The target is a PilZ domain-containing protein from Skermanella, or possibly one domain of it.

Target sequence: MPTETRQLVFTDDEVTAALAAHNRMSQSRLFVGRIVSCRVRPGDDPAVDLTLRHETTGGTYQLAFGADVVGPALIRYCLEINIPLPRRGRKGFLTVQGRIAMTVTLEPHADPVC

Starting nanobody, numbered sequentially along the chain: QVQLVESGGGLVQAGGSLTLSCVASGRTFSTYSMGWFRQAPGKEREFVAAIHRKYSATNYADSVKGRFTISRDDAKNTVYLQMNSLKPEETAVYYCAASRIRVVPTLEEDFDYWGQGTQVTVSS

Predicted structure:
């Protein structure tokens, strides 16, 4: 049976929007302040650098986030803009031409047996 | 209630490297974000680096980015600071700190528990 792989490539603005929306949920909040910029680091284990501005002090600081933060944020972003994602499937992340991409590999049989 | 003990400080030549360790006593190390601060003689204590309790999220002072690396080993209840390309102005007492807040800590007031410090001296 063939397998199917999709690749979803996100712009930096989309990653920024996804992280901002994810952070507004109180249970997933990881940073304070306003996002000033977002940069994708190249490499096999991509990370995102956010430059943030403290609203109380006015200073800026930079946080680096790995896929364990960016992944859930991008999944939520896809749901909010009605991009269908399979409930089952292996999801991964990589960098494509300087942008974060999510890969989704579908198995042809979604057997409920665990 | 966590007690923090730093080690690995000492004398090092400029351009050299040093690894600091901070061992936490207590059951719930994995519930704390960890950080490093330093205080040079006659100066205010300043932030160096922080690492989130759970997620891959780090914060570095601009002056150390690319040269210093914070890491943690939850199995050993230990946080590390790898310091490369050391400069004489980085001579200071280095403090380990632990934070209970949910977000990545960025300010000194975000940290609840502090170690006694370890001296790092960088000679020219």
């Amino acid at each position: 049976m063939p397998t199917e792989t999709r690749q979803l490539v996100f712009t930096d603005d989309e990653v920024t929007a996804a992280l901002a929306a994810h952070n507004r949920m109180s249970q997933s909040r990881l940073f304070v302040g306003r996002i000033v910029s977002c940069r994708v680091r190249p490499g096999d284990d991509p990370a995102v650098d956010l430059t943030l501005r403290h609203e109380t002090t006015g200073g800026t600081y930079q946080l680096a986030f790995g896929a364990d933060v960016v992944g859930p944020a991008l999944i939520r972003y896809c749901l909010e803009i009605n991009i269908p994602l399979p409930r089952r499937g292996r999801k991964g992340f990589l960098t494509v031409q300087g942008r974060i991409a999510m890969t989704v590999t579908l198995e042809p049989h979604a057997d409920p047996v665990c | 209630q966590v007690q923090l003990v730093e080690s690995g400080g000492g004398l090092v030549q400029a351009g050299g490297s040093l690894t600091l360790s901070c061992v936490a006593s207590g059951r719930t190390f994995s519930t704390y974000s960890m950080g490093w601060f330093r205080q040079a003689p006659g100066k205010e204590r300043e932030f160096v680096a922080a690492i989130h309790r759970k997620y891959s999220a780090t914060n570095y002072a601009d002056s150390v980015k690319g040269r210093f690396t914070i890491s943690r080993d939850d199995a050993k209840n230990t946080v590390y600071l790898q310091m490369n390309s050391l400069k004489p102005e980085e001579t200071a007492v280095y403090y380990c700190a632990a934070s209970r807040i949910r977000v990545v800590p960025t300010l000194e007031e975000d940290f609840d528990y502090w170690g006694q410090g370890t001296q790092v001296t960088v000679s020219s």

Nothing here was measured experimentally; all structures and effects on binding are computational predictions.

Round 1 introduces Y55->L + N59->S in the binder's CDR2, and predicted affinity increases. Leucine keeps the tyrosine's packing on target L30 and V69 and also touches D68. Serine gives up the asparagine's contact with target L63 for a hydrogen bond to the backbone of Q62. In CDR3, binder T106 loses its hydrogen bond to target H54. The gain cannot be assigned to either mutation alone, and both enter the baseline.

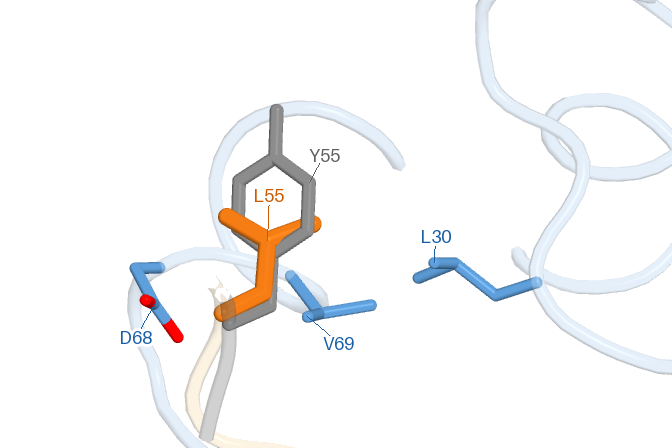
Y55->L beside target L30, D68 and V69, with the old side chain in gray, the new one in orange and target residues in blue. Only one of the repeated predictions is pictured each time, with dashes for its possible hydrogen bonds; a bond that most other predictions lack is treated as absent in the text.

In round 2, S56->N in CDR2 is predicted to diminish binding sharply. The serine pairs backbone to backbone with target G66 and hydrogen bonds to target D68 through both its backbone and its hydroxyl. The variant cannot be placed on the target with confidence, so its contacts are unknown. A longer amide may fit poorly in this closely bonded spot, and S56 stays.

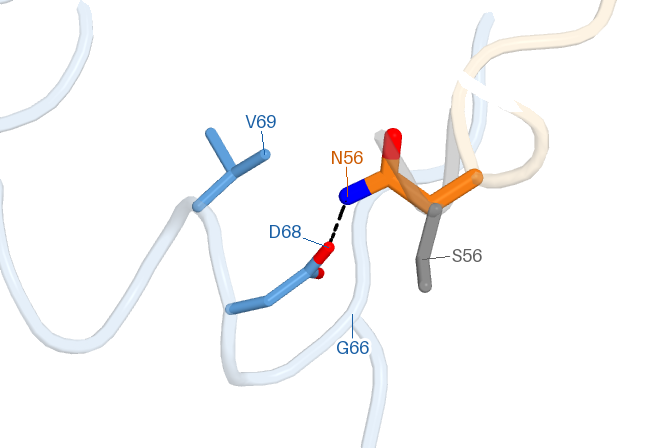
S56->N with target G66, D68 and V69.

Round 3 tests T58->Y, also in CDR2, which comes out ahead in the prediction. Both residues make the same main-chain hydrogen bond with A64, on a strand of the target. That shared bond does not explain the gain, although an aromatic ring could cover more of the adjacent surface. Y58 joins the baseline.

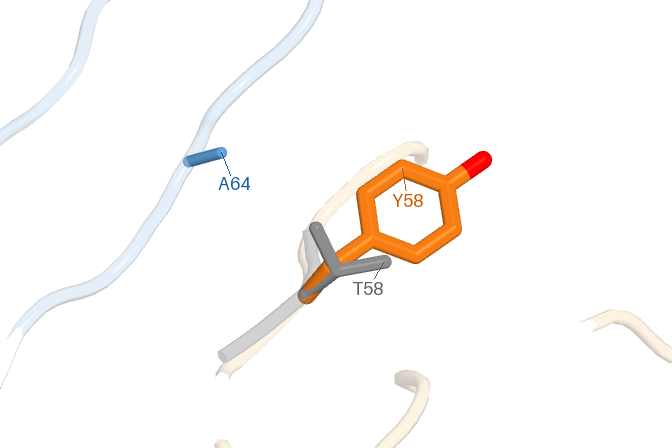
T58->Y next to target A64.

L55->K, in round 4, is predicted to be harmless, with no clear benefit. Lysine still rests against target L30 and V69, presumably using its hydrocarbon stem much as leucine uses its side chain. The contact with target D68 drops out, and the positive charge forms no salt bridge with it. The baseline keeps L55.

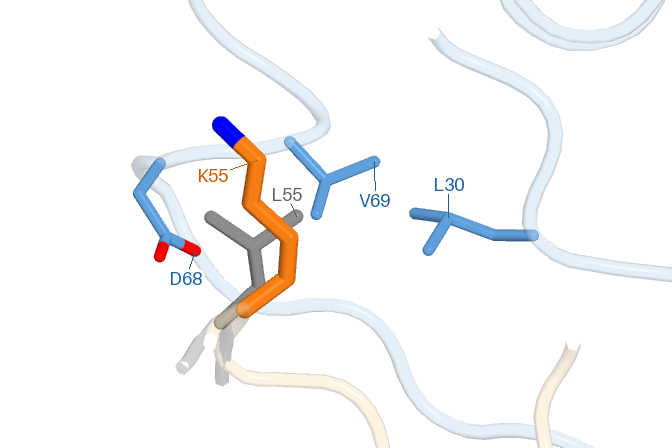
L55->K among target L30, D68 and V69.

Round 5 makes R102->K in CDR3, and predicted affinity is essentially unchanged. Arginine only grazes target R29 and L30 in the baseline, and lysine does the same. Exchanging one long, positive side chain for another probably matters little at the fringe of the interface. R102 is retained.

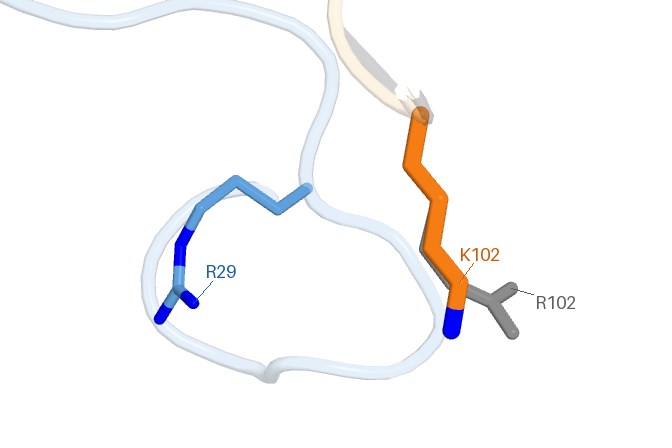
R102->K near target R29.

Round 6 combines S56->E + Y58->M, and the pair is far inferior by the score. No reliable binding mode emerges to show whether the hydrogen bonds to target A64, G66 and D68 survive. Glutamate would put a negative charge beside D68, which is a plausible liability, but the simultaneous loss of the tyrosine ring may also contribute. Neither mutation is kept.

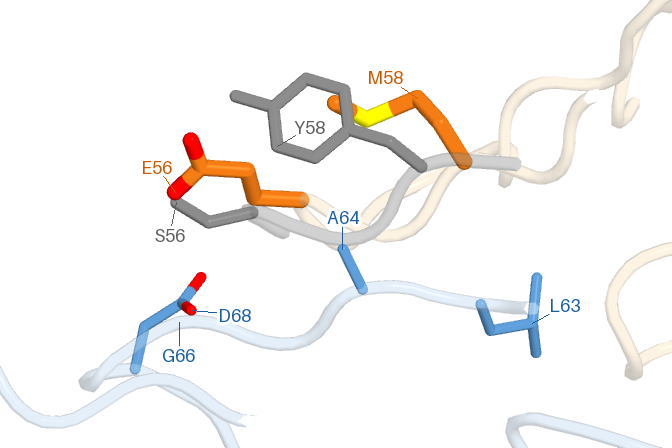
S56->E + Y58->M with target L63, A64, G66 and D68.

Round 7 applies S56->N again, now on the baseline containing Y58, and predicted affinity decreases steeply. This time the complex can be modelled. Asparagine keeps the backbone pairing with target G66 and a hydrogen bond to D68, but the bond from its own backbone to D68 disappears. Binder H52 also lifts off target L30, and binder L55 leaves both L30 and V69. Accommodating the larger side chain appears to displace the neighboring part of CDR2, so serine remains.

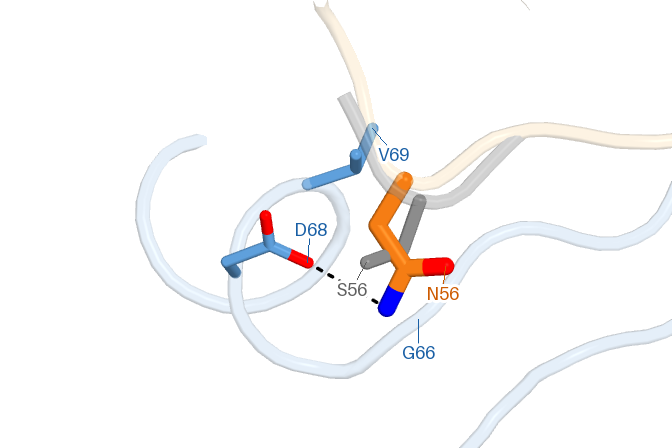
S56->N alongside target G66, D68 and V69.

In round 8, Y58->V comes out behind in the prediction. The main-chain hydrogen bond with target A64 persists, so the contacts again leave the difference unexplained. Valine resembles the original threonine in size and branching, and both trail tyrosine. This suggests that the position prefers a large ring to a short, branched side chain. Y58 stays in the baseline.

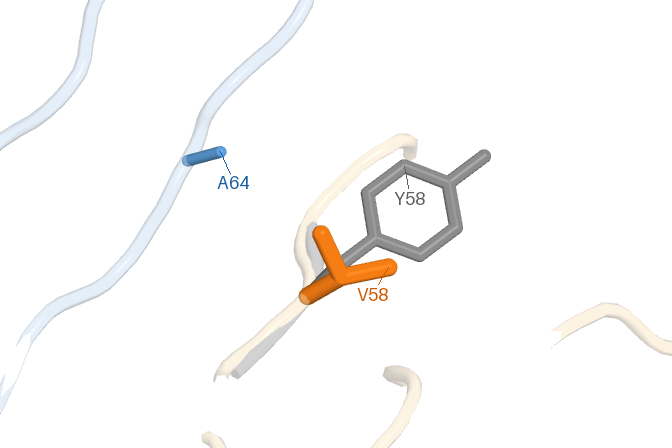
Y58->V next to target A64.

Round 9 brings T106->V in CDR3, which is predicted to boost binding. Valine lies against target Y61 as threonine did, and the adjacent binder L107 gains a contact with target T57. The threonine has lacked its hydrogen bond to target H54 since round 1. Replacing an apparently unused hydroxyl with a methyl group preserves the shape and likely suits the aromatic surface better. V106 is carried forward.

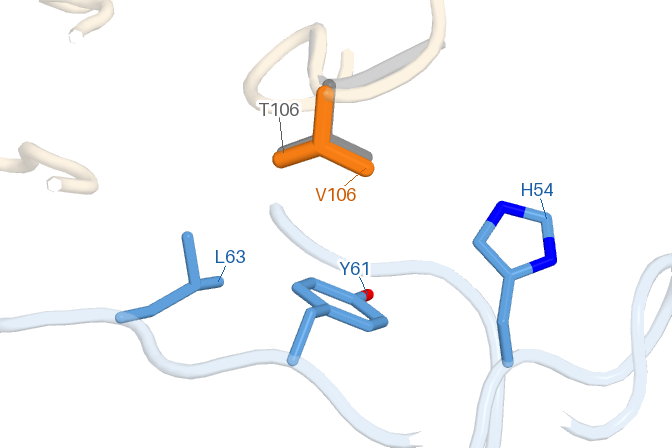
T106->V with target H54, Y61 and L63.

L107->P, the CDR3 mutation in round 10, is predicted to be very harmful. Leucine packs against target H54 and T57, whereas proline holds no stable contact with the target. Its compact ring probably lacks the reach of leucine and may also constrain the loop backbone. The baseline retains L107.

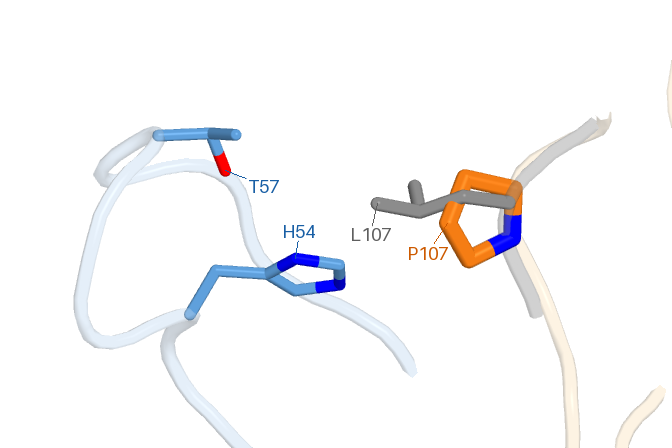
L107->P opposite target H54 and T57.

Round 11 tests S56->T, which is about level with the baseline by the score. Threonine reproduces the serine's hydrogen bonds to target G66 and D68 and adds some packing on G66. Binder Y58 also picks up a hydrogen bond to target R41, but these additions bring no net predicted gain. Unlike asparagine, threonine has a hydroxyl at the same distance from the backbone as serine, which may be why it is tolerated. S56 is kept.

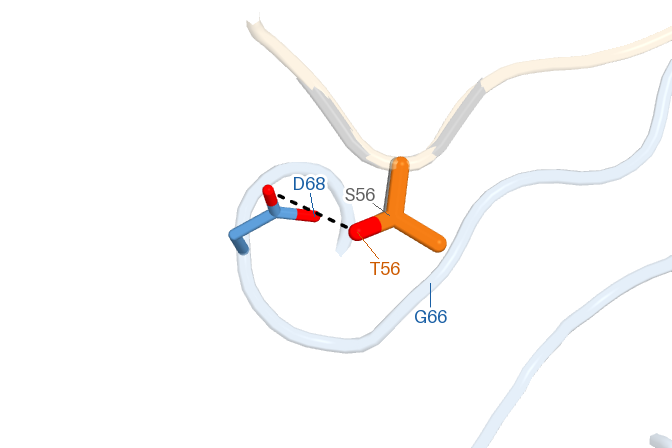
S56->T with target G66 and D68.

With S56->G + S59->Y in round 12, predicted affinity decreases greatly. The variant has no dependable placement on the target. Glycine removes the hydroxyl that bonds to target D68 and may loosen CDR2, while tyrosine puts a bulky ring where serine bonds to the backbone of target Q62. Either change could be responsible, and both are discarded.

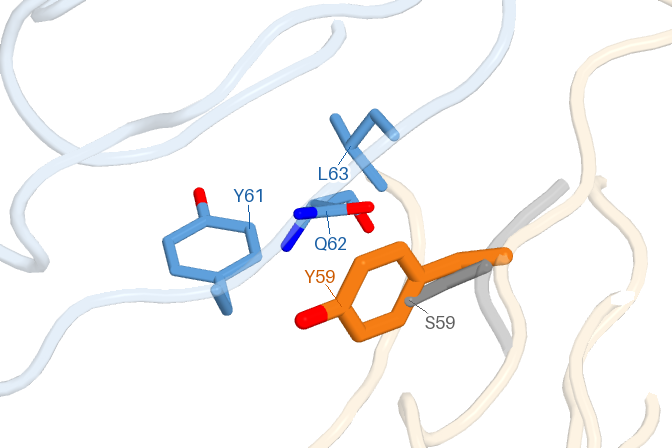
S59->Y, with the variant overlaid on the earlier design's pose, beside target Y61, Q62 and L63.

Round 13 introduces A57->F in CDR2, which falls far behind in the prediction. The alanine packs against target F65 and lies between binder residues 56 and 58, whose backbones both pair with the target. The phenylalanine variant yields no trustworthy complex. The likeliest reading is that this close approach leaves room for a methyl group but not for an aromatic ring. A57 remains.

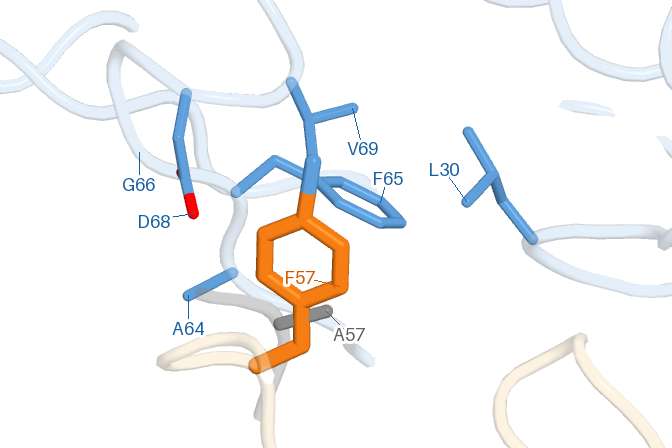
A57->F amid target L30, A64, F65, G66, D68 and V69.

Round 14 pairs L55->I + S59->I, a combination predicted to diminish binding severely. In the baseline, leucine contacts target L30 and V69, and serine hydrogen bonds to the backbone of target Q62. An isoleucine side chain cannot make that bond, but the modelled complex is too uncertain to show what happens at either position. The baseline is unchanged.

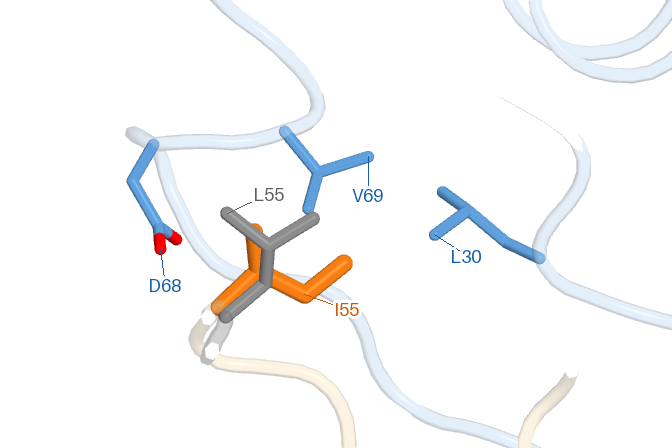
L55->I with target L30, D68 and V69.

In round 15, S56->R + V106->L proves markedly inferior by the score. Arginine keeps the backbone hydrogen bonds to target G66 and D68 and reaches target D45 to form a salt bridge, but the side-chain bond to D68 is gone. Leucine still touches target Y61, while binder L107 loses contact with both H54 and T57. The larger residue at 106 may push its neighbor away, although the two mutations cannot be separated. The salt bridge does not rescue the pair, which is dropped.

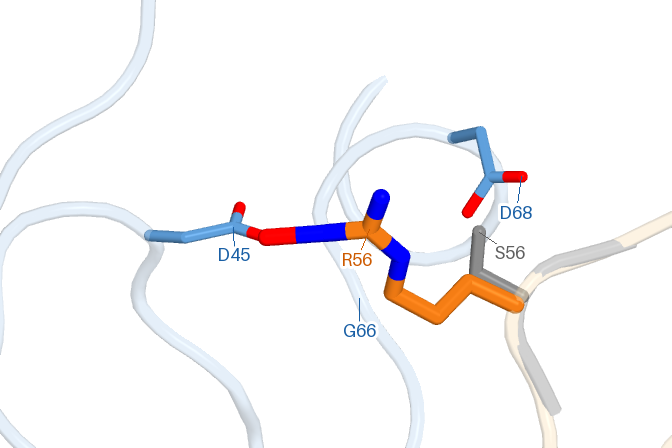
S56->R with target D45, G66 and D68.

Round 16 tests L55->I alone, and it is predicted to be strongly harmful. Isoleucine still packs on target L30 and V69, and binder Y58 gains a hydrogen bond to target R41, so the contacts offer no explanation. Branching next to the backbone, which tyrosine, leucine and lysine all lack, may strain this part of CDR2. This mutation could account for the loss in round 14, leaving the effect of S59->I unresolved. L55 stays.

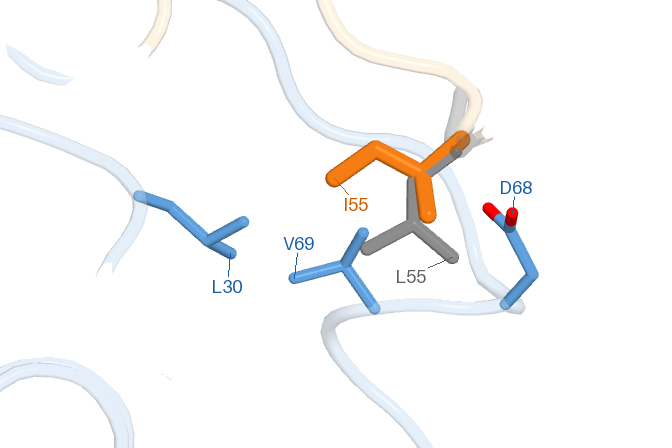
L55->I near target L30, D68 and V69.

The best design overall is the baseline set in round 9, carrying Y55->L + T58->Y + N59->S + T106->V. It is far superior to the starting nanobody by the score, and its interface is predicted with confidence.

Final sequence: QVQLVESGGGLVQAGGSLTLSCVASGRTFSTYSMGWFRQAPGKEREFVAAIHRKLSAYSYADSVKGRFTISRDDAKNTVYLQMNSLKPEETAVYYCAASRIRVVPVLEEDFDYWGQGTQVTVSS

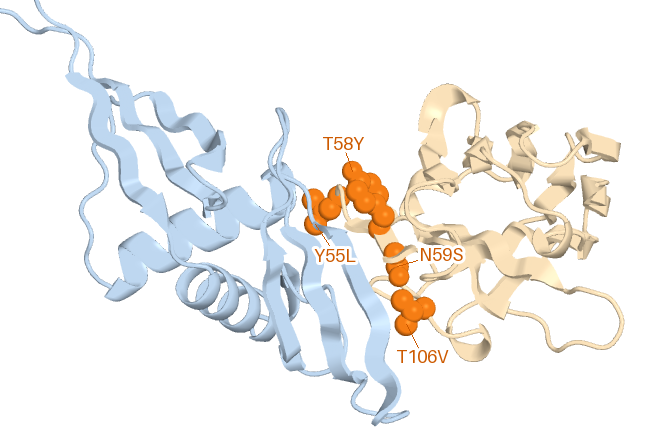
The final complex, with the target in pale blue, the binder in pale orange and the side chains that differ from the start as orange spheres.

Against this target, the predictions favor a CDR2 that runs closely along target residues Q62 to V69. Binder position 56 needs a small hydroxyl side chain, serine or threonine, to bond with D68 while its backbone pairs with G66. Alanine suits position 57, against target F65. Tyrosine is the best residue tried at 58, where it pairs with target A64 and, in the final model, packs on it. Leucine or lysine at 55 covers target L30 and V69. Serine at 59 bonds to the backbone of target Q62, though its benefit is never isolated.

In CDR3, the predictions favor nonpolar packing, with valine at 106 on target Y61 and leucine at 107 on target H54 and T57. Binder V103 contacts the target loop from R29 to V32, and V104 pairs with the backbone of target L30 and packs on L63. Neither is varied, nor are binder H52, on target L30, and framework K65, bonded to target Q62. The peripheral position 102 accepts arginine or lysine.

The substitutions that the predictions argue against are isoleucine at 55, asparagine at 56, phenylalanine at 57, valine at 58 and proline at 107. Glutamate, glycine and arginine at 56 are also suspect, although each is tested only alongside another mutation.